Q: What are the target and the starting design?

A: The target is the meromycolate extension acyl carrier protein from Escherichia coli: MSLMKKDILSKLQKTISDAKGIAIDDITYNTSFSQLSLDSLDLVELVVMVKKEYQVSLKPEDLVHFNNIEDVCNCIERASNI

The binder is an antibody Fv, numbered sequentially along each chain: VH: QVQLVQSGAEVKKPGSSVKVSCKASGGSISILEISWVRQAPGQGLEWMGWILPAIDWINYAQKFQGRVIITADESSNTAYMELNSLKSEDTAVYYCAKQRAEYYLGPSQPAIIYMDIWGQGTMVTVSS VL: DIVLTQTPLSLPVSLGDQASISCRSSQSLLLVNGDNSLHWYLQKPGQSPKLLIYKASNRYSGVPDRFSGSGSGTDFTLKISRVEAEDLGVYFCSQGYRIDSITFGAGTKLELK

Here is the predicted structure of the unmutated complex.
């Protein structure tokens, strides 16, 4: 759902911006995770936010296979429709 | 500022189990990555596994898969390592260590993981 | 499994000597951002290991500047410019390139001649 993906992107933007100091407008669907080194706290905050907002339990093994932000959005949207 | 204090030395019989505790102070165990490493007398270091409690992310070394159980209890701010079916070659000093990690998402799952704060070690002796 | 080979296994020195320890990895530890997942620890007699160098070349807090790390990919070196008595012990290299397989070199014992 395009509307749900936009909401997920907004939440990811805020979480990443708060963690890494990157401007929200610089975080897009195409933003590559290979250039973002996520530490343990970053991962915890991401997983906790997704569980709280979407009732989805992200698996850590899924996170390490994502190439960009859109992959994360698609994963969350897919899991929330089950 | 994080400190890790381990439980005291243990003497065990073959076939039994041991559970070593690692209490954290100066930080919440839930957001710490805690690694377990052992060292047999006169030997090198051998990684056993690690846990990130807040997201139930646990990785075990292949050698210990099925014999080791790593857990954490947030209410006591303590991590645990349990090693089952003890043999004499399990005699070692067991360390917990706080690790730092950087995860690079991509096709090969690369990471940078290193241990910046170590507990004092727990001697476990397995003898008949 | 990534194998780390340290040489030498024993390094006798006199105080004030320069010391050099090699660690060779069975595969590259280099990340896309230029960092290497190769680290150095010192274990003094009767003590826990302590972090010295992380990401090949970064000194951990409180580590004297006589310690330096270098190398990239598969070949790494730890150097001590002037060995002091408190530097004696066993040096381990370690890699954390894979989340499920952290490994250590066999160690290099730095000891007095």
């Amino acid at each position: 759902m395009s509307l749900m993906k936009k909401d997920i992107l907004s939440k990811l933007q805020k979480t990443i911006s708060d963690a890494k100091g990157i401007a929200i407008d610089d975080i897009t669907y195409n933003t590559s995770f290979s250039q973002l080194s996520l530490d343990s706290l970053d991962l915890v905050e991401l997983v906790v936010m997704v569980k709280k907002e979407y009732q989805v339990s992200l698996k850590p093994e899924d996170l390490v296979h994502f190439n960009n932000i859109e992959d994360v959005c698609n994963c969350i949207e897919r899991a929330s429709n089950i | 500022q994080v400190q890790l204090v381990q439980s005291g030395a243990e003497v065990k019989k073959p076939g039994s189990s041991v559970k070593v505790s690692c209490k954290a102070s100066g930080g919440s165990i839930s957001i710490l990555e805690i690694s377990w490493v052992r060292q047999a007398p006169g030997q090198g270091l051998e990684w056993m596994g690690w846990i990130l409690p807040a997201i139930d992310w646990i990785n075990y070394a292949q050698k210990f898969q099925g014999r080791v159980i790593i857990t954490a209890d947030e209410s006591s701010n303590t991590a645990y390592m349990e090693l089952n079916s003890l043999k004499s070659e399990d005699t070692a000093v067991y360390y917990c260590a706080k690790q730092r990690a950087e995860y690079y998402l991509g096709p090969s799952q690369p990471a940078i993981i290193y241990m910046d704060i170590w507990g004092q070690g727990t001697m476990v002796t397995v003898s008949s | 499994d990534i194998v780390l080979t340290q040489t030498p296994l024993s390094l006798p020195v006199s105080l004030g000597d320069q010391a050099s320890i090699s660690c060779r990895s069975s595969q590259s530890l280099l990340l896309v951002n230029g960092d290497n997942s190769l680290h150095w620890y010192l274990q003094k007699p009767g003590q826990s290991p302590k972090l010295l160098i992380y990401k090949a070349s970064n000194r951990y807090s409180g580590v004297p500047d006589r310690f330096s790390g270098s190398g990239s990919g598969t070949d790494f070196t730890l150097k001590i410019s002037r060995v002091e008595a408190e530097d004696l012990g066993v040096y381990f290299c370690s890699q954390g390139y894979r989340i499920d397989s952290i490994t250590f070199g066999a160690g290099t014992k730095l000891e007095l001649k």

Q: Where do they meet?

A: The site spans the target's Phe33 to Asp39 loop, helical residues from Ser40 to Val47 and Pro60 to Val64, and the loop at Phe66 and Asn67. Heavy CDR-H2 lies against Leu43, Val44, Val47 and Pro60, CDR-H3 reaches both the first loop and Val64, and heavy Glu33 hydrogen-bonds to Ser40. All structures and changes in binding here are computed, not measured. Below, binder residues are marked heavy or light, and the rest are the target's.

Q: What does proline in place of heavy Trp57 do?

A: The calculation strongly disfavors it. The tryptophan rests on Leu43 and Pro60, while the variant has no reliably predicted pose. Losing the broad ring, constraining the backbone, or both could be responsible.

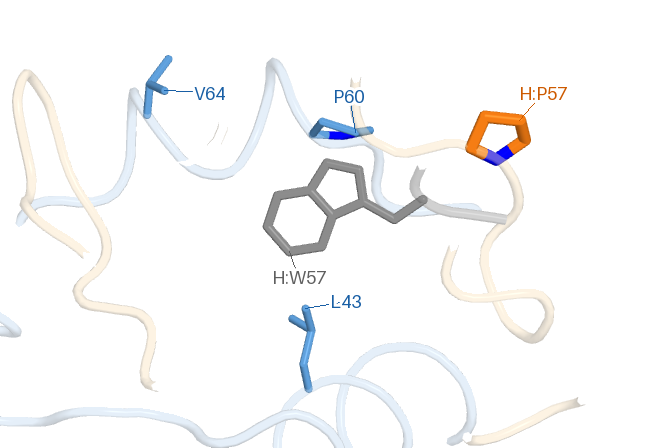
Proline in place of heavy Trp57 near Leu43, Pro60 and Val64, with the old side chain gray, the new one orange and target residues blue. Only one of the repeated predictions is pictured each time, with dashes for its possible hydrogen bonds; the text counts only contacts that most of the models share.

Q: And glycine in place of heavy Leu52?

A: It ranks far worse. Leucine meets Val44, and without that side chain the model cannot place the antibody with confidence. The starting design remains the current lead.

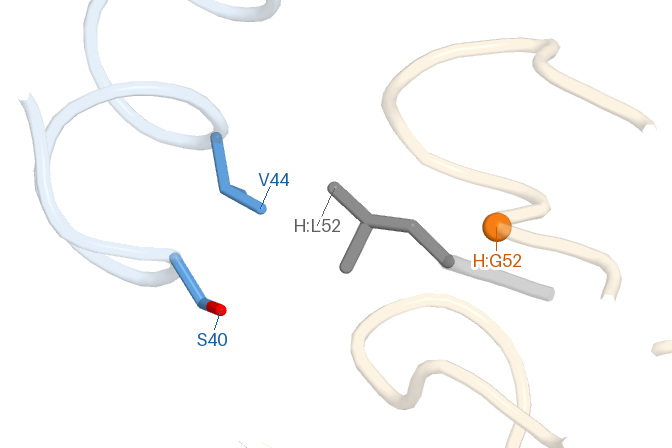
Glycine in place of heavy Leu52, near Ser40 and Val44.

Q: What about serine in place of heavy Pro110, with valine in place of light Leu31?

A: Predicted affinity increases, and this becomes the current lead. Neither position touches the target steadily, before or after. Elsewhere, heavy Tyr104 gains a hydrogen bond to Ser37 and heavy Leu105 a backbone one to Ser34, while heavy Gln109 leaves Val64. The benefit may be indirect, and neither change can be credited alone.

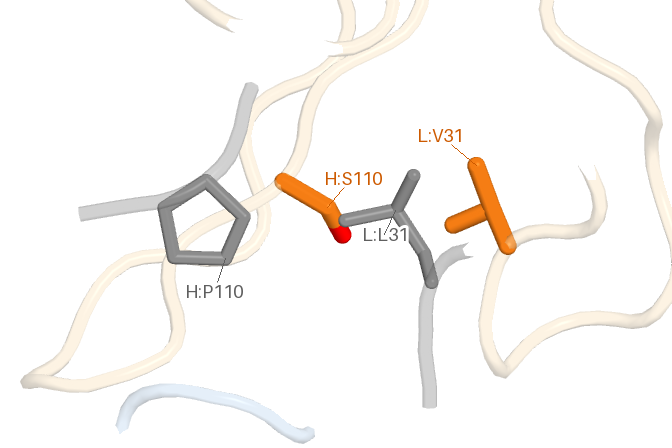
Serine in place of heavy Pro110 and valine in place of light Leu31, with no target residue close enough to draw.

Q: Tyrosine in place of heavy Trp57, with threonine in place of heavy Pro107?

A: The pair underperforms in silico and is dropped. Tyrosine keeps Pro60, reaches Lys59 and hydrogen-bonds to Glu61, but gives up Leu43. Threonine loses proline's contact with Asn67, and both recently gained hydrogen bonds disappear. New contacts, including some from the light chain, apparently fail to compensate.

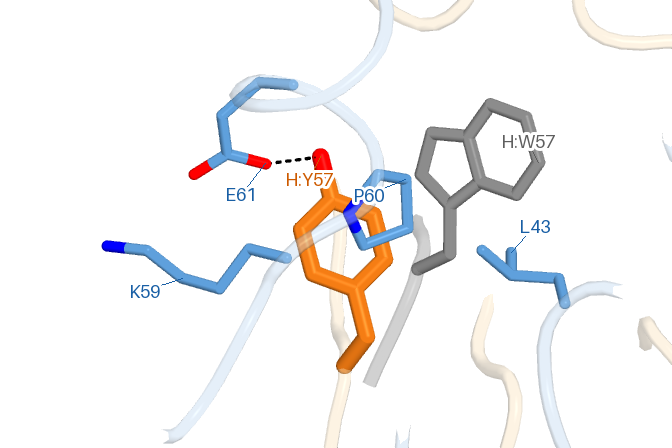
Tyrosine in place of heavy Trp57, with Leu43, Lys59, Pro60 and Glu61.

Q: How does phenylalanine in place of heavy Tyr104 fare?

A: It ranks about the same, so tyrosine stays. The ring still lies on Ser37 and trades Leu36 for Ser34. Its hydrogen bond to Ser37 goes, but heavy Glu102 forms one instead, which may explain the tie.

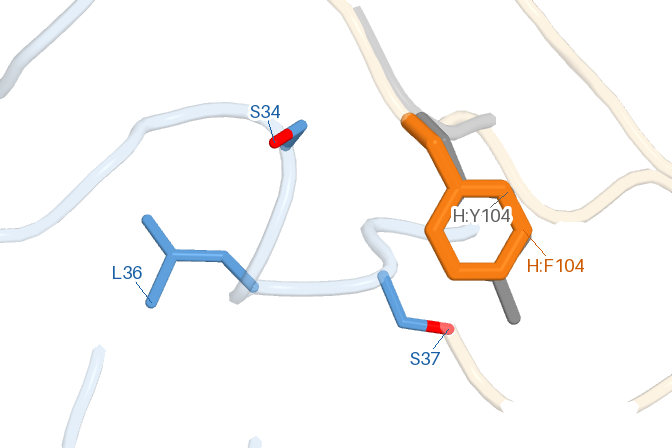
Phenylalanine in place of heavy Tyr104, beside Ser34, Leu36 and Ser37.

Q: And phenylalanine in place of heavy Leu105?

A: The calculation favors it, making it the current lead. Leucine touches Phe33 and Leu63, whereas phenylalanine contacts Leu38, Leu43 and Leu63. The larger ring probably fills this hydrophobic patch better, outweighing the loss of the hydrogen bonds to Ser34 and Ser37.

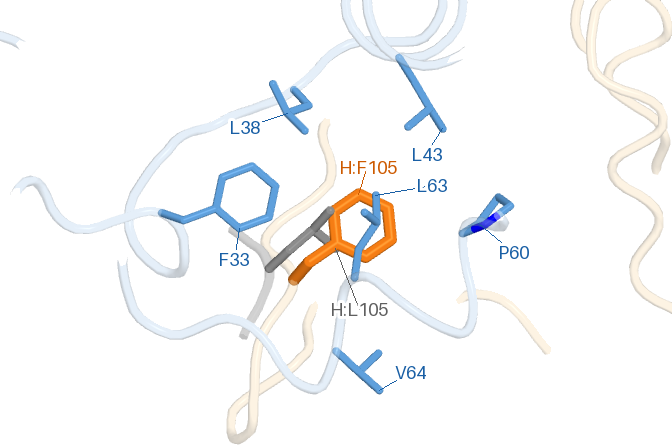
Phenylalanine in place of heavy Leu105, among Phe33, Leu38, Leu43 and Leu63.

Q: What of phenylalanine in place of heavy Leu52, plus isoleucine in place of heavy Tyr103?

A: Predicted affinity decreases sharply, and neither is kept. Phenylalanine adds Ser40 and Leu43 to its Val44 contact, but heavy Ile55 loses Val44 and heavy Trp57 loses Leu43, suggesting crowding. Isoleucine preserves tyrosine's backbone hydrogen bond to Leu38 but not its contact with Leu43. Either change could contribute.

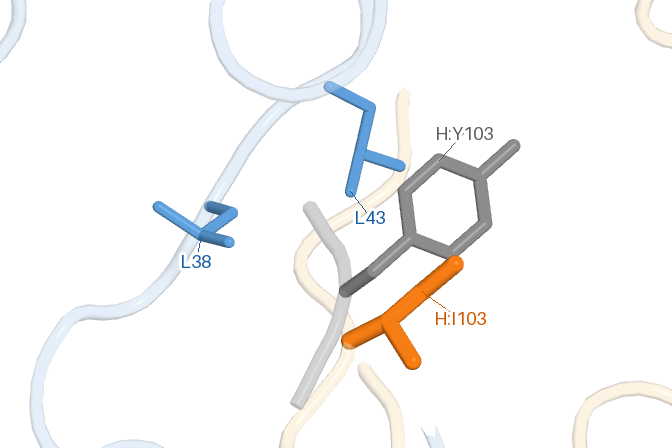
Isoleucine in place of heavy Tyr103, near Leu38 and Leu43.

Q: Isoleucine in place of heavy Ala54, with histidine in place of heavy Gly106?

A: This variant ranks far below the current lead. Isoleucine touches Val44 as alanine does. Where glycine only grazes the target, histidine meets Ser34 and Phe66 and hydrogen-bonds to Asn67, but heavy Tyr104 loses Gln35 and Leu36. Added bulk may be displacing the loop.

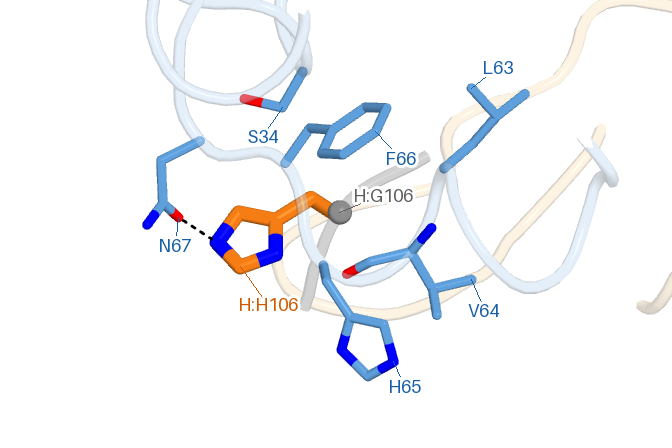
Histidine in place of heavy Gly106, with Ser34, Phe66 and Asn67.

Q: What happens with arginine in place of heavy Phe105?

A: It underperforms badly in silico, so phenylalanine stays. Arginine abandons Leu38, Leu43 and Leu63 for Phe33, Val64, His65 and Phe66, hydrogen-bonding to the backbone of the last two. A charged side chain seems a poor substitute for a ring against three leucines.

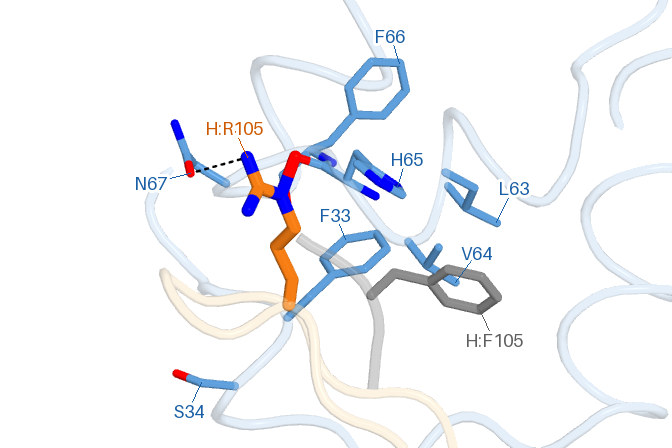
Arginine in place of heavy Phe105, near Phe33, Val64, His65 and Phe66.

Q: Glycine in place of heavy Ala54, with leucine in place of heavy Ile55?

A: The calculation disfavors the pair. Leucine keeps isoleucine's contacts with Leu43, Val44 and Val47, while glycine loses alanine's with Val44. The missing methyl group is a plausible cause, though leucine's different shape may also matter.

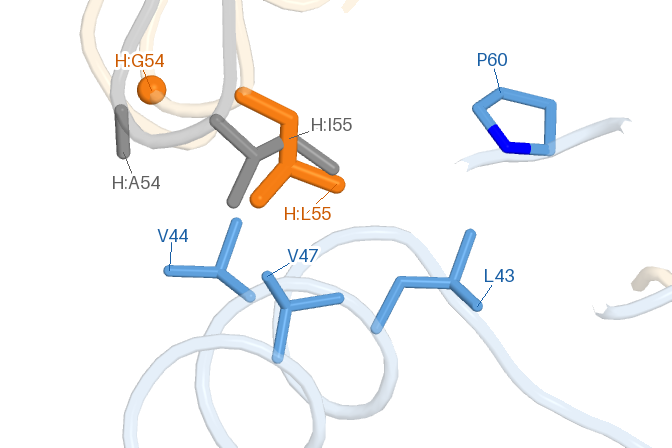
Leucine in place of heavy Ile55 and glycine in place of heavy Ala54, by Leu43, Val44 and Val47.

Q: How about threonine in place of heavy Glu102?

A: Predicted affinity is essentially unchanged, and glutamate stays. Glutamate only brushes Ser37 and Leu38, while threonine settles against Ser37. Neither the charge nor the new contact appears to matter much.

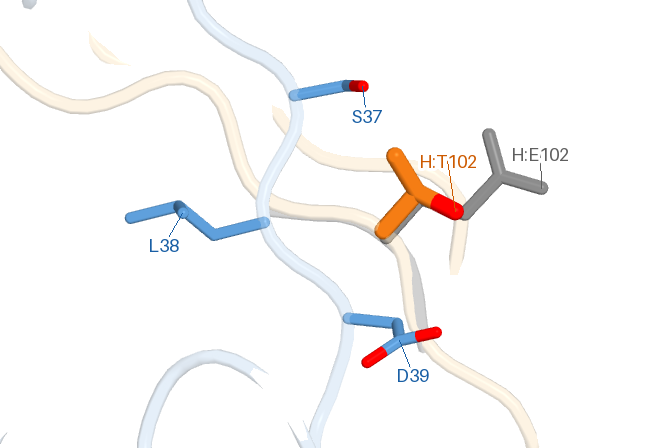
Threonine in place of heavy Glu102, near Ser37, Leu38 and Asp39.

Q: And valine in place of heavy Leu52?

A: It ranks much worse than the current lead. One carbon shorter, valine hardly reaches Val44. Together with the glycine result, this suggests the position needs leucine's reach.

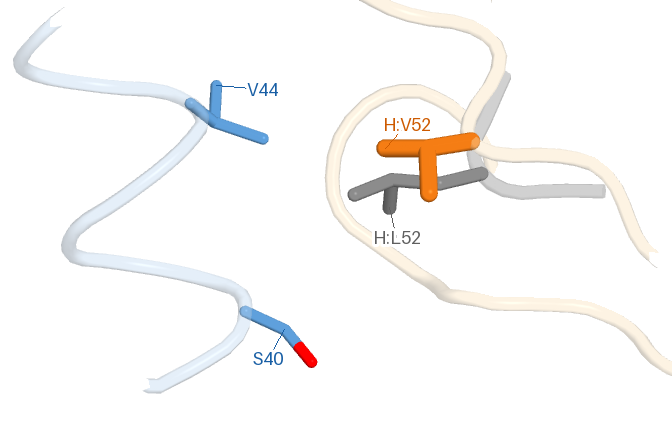
Valine in place of heavy Leu52, near Ser40 and Val44.

Q: Phenylalanine in place of heavy Leu52, now with serine in place of heavy Gly106?

A: Predicted affinity decreases, and both are discarded. The ring again covers Ser40, Leu43 and Val44, and this time heavy Ala54 loses Val44. Serine, like glycine, makes only glancing contact. Crowding by the ring would fit both variants that carry it, but neither isolates it.

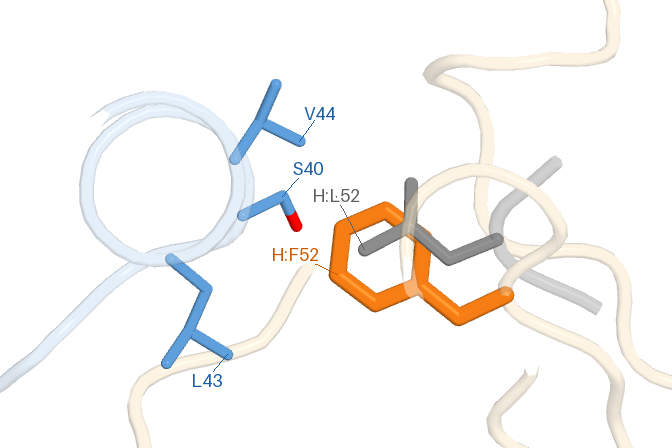
Phenylalanine in place of heavy Leu52, against Ser40, Leu43 and Val44.

Q: What does proline in place of light Ile99 do?

A: It outperforms the current lead in silico and replaces it. Neither residue at this CDR-L3 position has a lasting target contact, but heavy Phe105 gains Pro60. Proline may help indirectly by shaping the neighboring loops, though the contacts do not establish that.

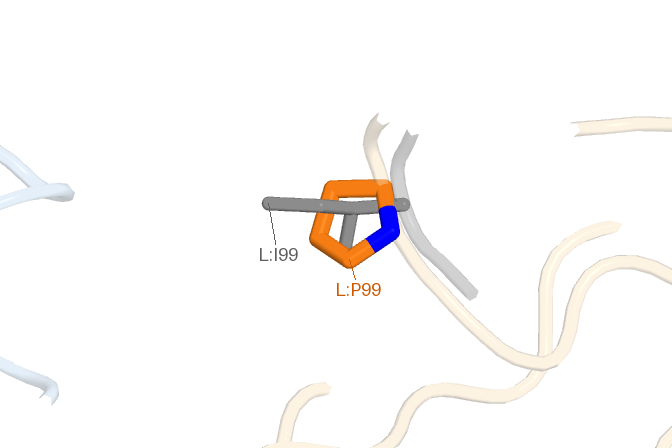
Proline in place of light Ile99, with no target residue close enough to draw.

Q: Leucine in place of both heavy Ile55 and heavy Phe105?

A: The calculation strongly disfavors this variant. Heavy Leu55 keeps isoleucine's contacts and adds Pro60. Heavy Leu105 regains Phe33 and the backbone bond to Ser34 but loses Leu38, Leu43 and Pro60, and heavy Gly106 loses a backbone hydrogen bond to Leu63. Removing the ring is the likelier cause, given its earlier benefit alone.

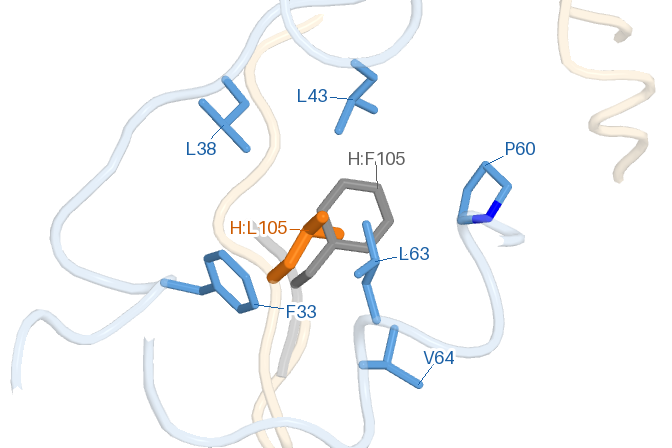
Leucine in place of heavy Phe105, with Phe33, Leu38, Leu43, Pro60 and Leu63.

Q: Proline in place of heavy Gly106, with glutamate in place of heavy Gln109?

A: The pair ranks far worse and is not kept. Proline has no amide hydrogen to donate, and glycine's backbone bond to Leu63 disappears. Glutamine, back against Val64 in the current lead, loses that contact as glutamate, perhaps because charge suits a nonpolar neighbor poorly. Their separate effects are unknown.

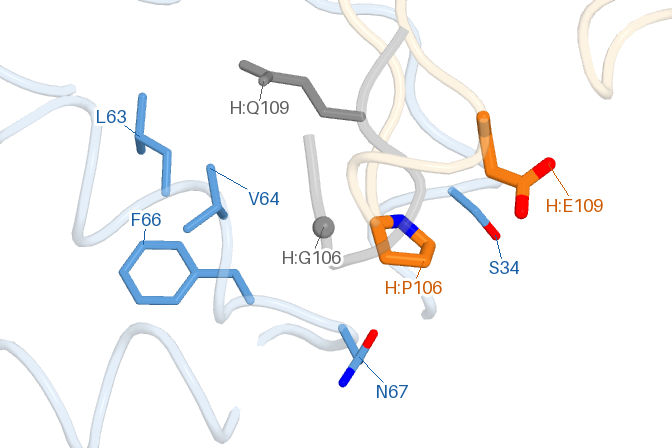
Proline in place of heavy Gly106 and glutamate in place of heavy Gln109, near Ser34, Leu63, Val64 and Asn67.

Q: Which design comes out best?

A: The one carrying heavy Phe105, heavy Ser110, light Val31 and light Pro99. It ranks far better than the start, with a confidently predicted interface: VH: QVQLVQSGAEVKKPGSSVKVSCKASGGSISILEISWVRQAPGQGLEWMGWILPAIDWINYAQKFQGRVIITADESSNTAYMELNSLKSEDTAVYYCAKQRAEYYFGPSQSAIIYMDIWGQGTMVTVSS VL: DIVLTQTPLSLPVSLGDQASISCRSSQSLLVVNGDNSLHWYLQKPGQSPKLLIYKASNRYSGVPDRFSGSGSGTDFTLKISRVEAEDLGVYFCSQGYRPDSITFGAGTKLELK

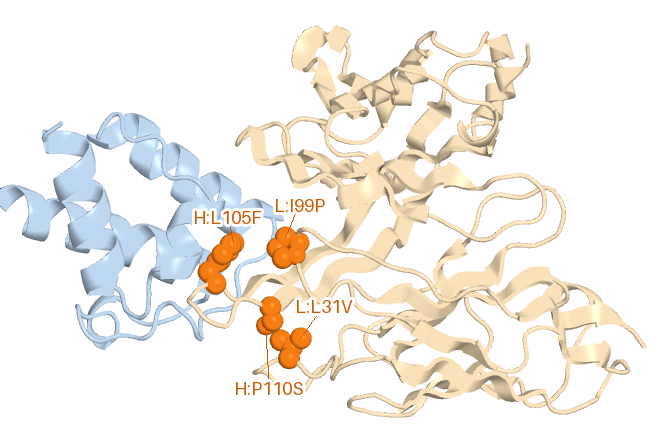
The final complex, with the target pale blue, the binder pale orange and side chains that differ from the start as orange spheres.

Q: So what does this target want from a binder?

A: The predictions favor closely fitted hydrophobic side chains: phenylalanine at heavy 105 against Leu38, Leu43, Pro60 and Leu63, tryptophan at heavy 57 over Leu43 and Pro60, and leucine at heavy 52 on Val44. Heavy Ala54 and Ile55 complete that surface, though they are only changed in pairs. The best design also retains hydrogen bonds from heavy Glu33 to Ser40, and from the backbones of heavy Tyr103 and Gly106 to Leu38 and Leu63. Heavy 104 accepts either tyrosine or phenylalanine, heavy 102 tolerates threonine, and positions away from the target, such as light 99, can help.

The predictions argue against charge at heavy 105, proline at heavy 57 and shorter side chains at heavy 52. Less certainly, they discourage a ring at heavy 52 or replacing heavy Gly106. Extra hydrogen bonds are not favored when they cost the hydrophobic fit.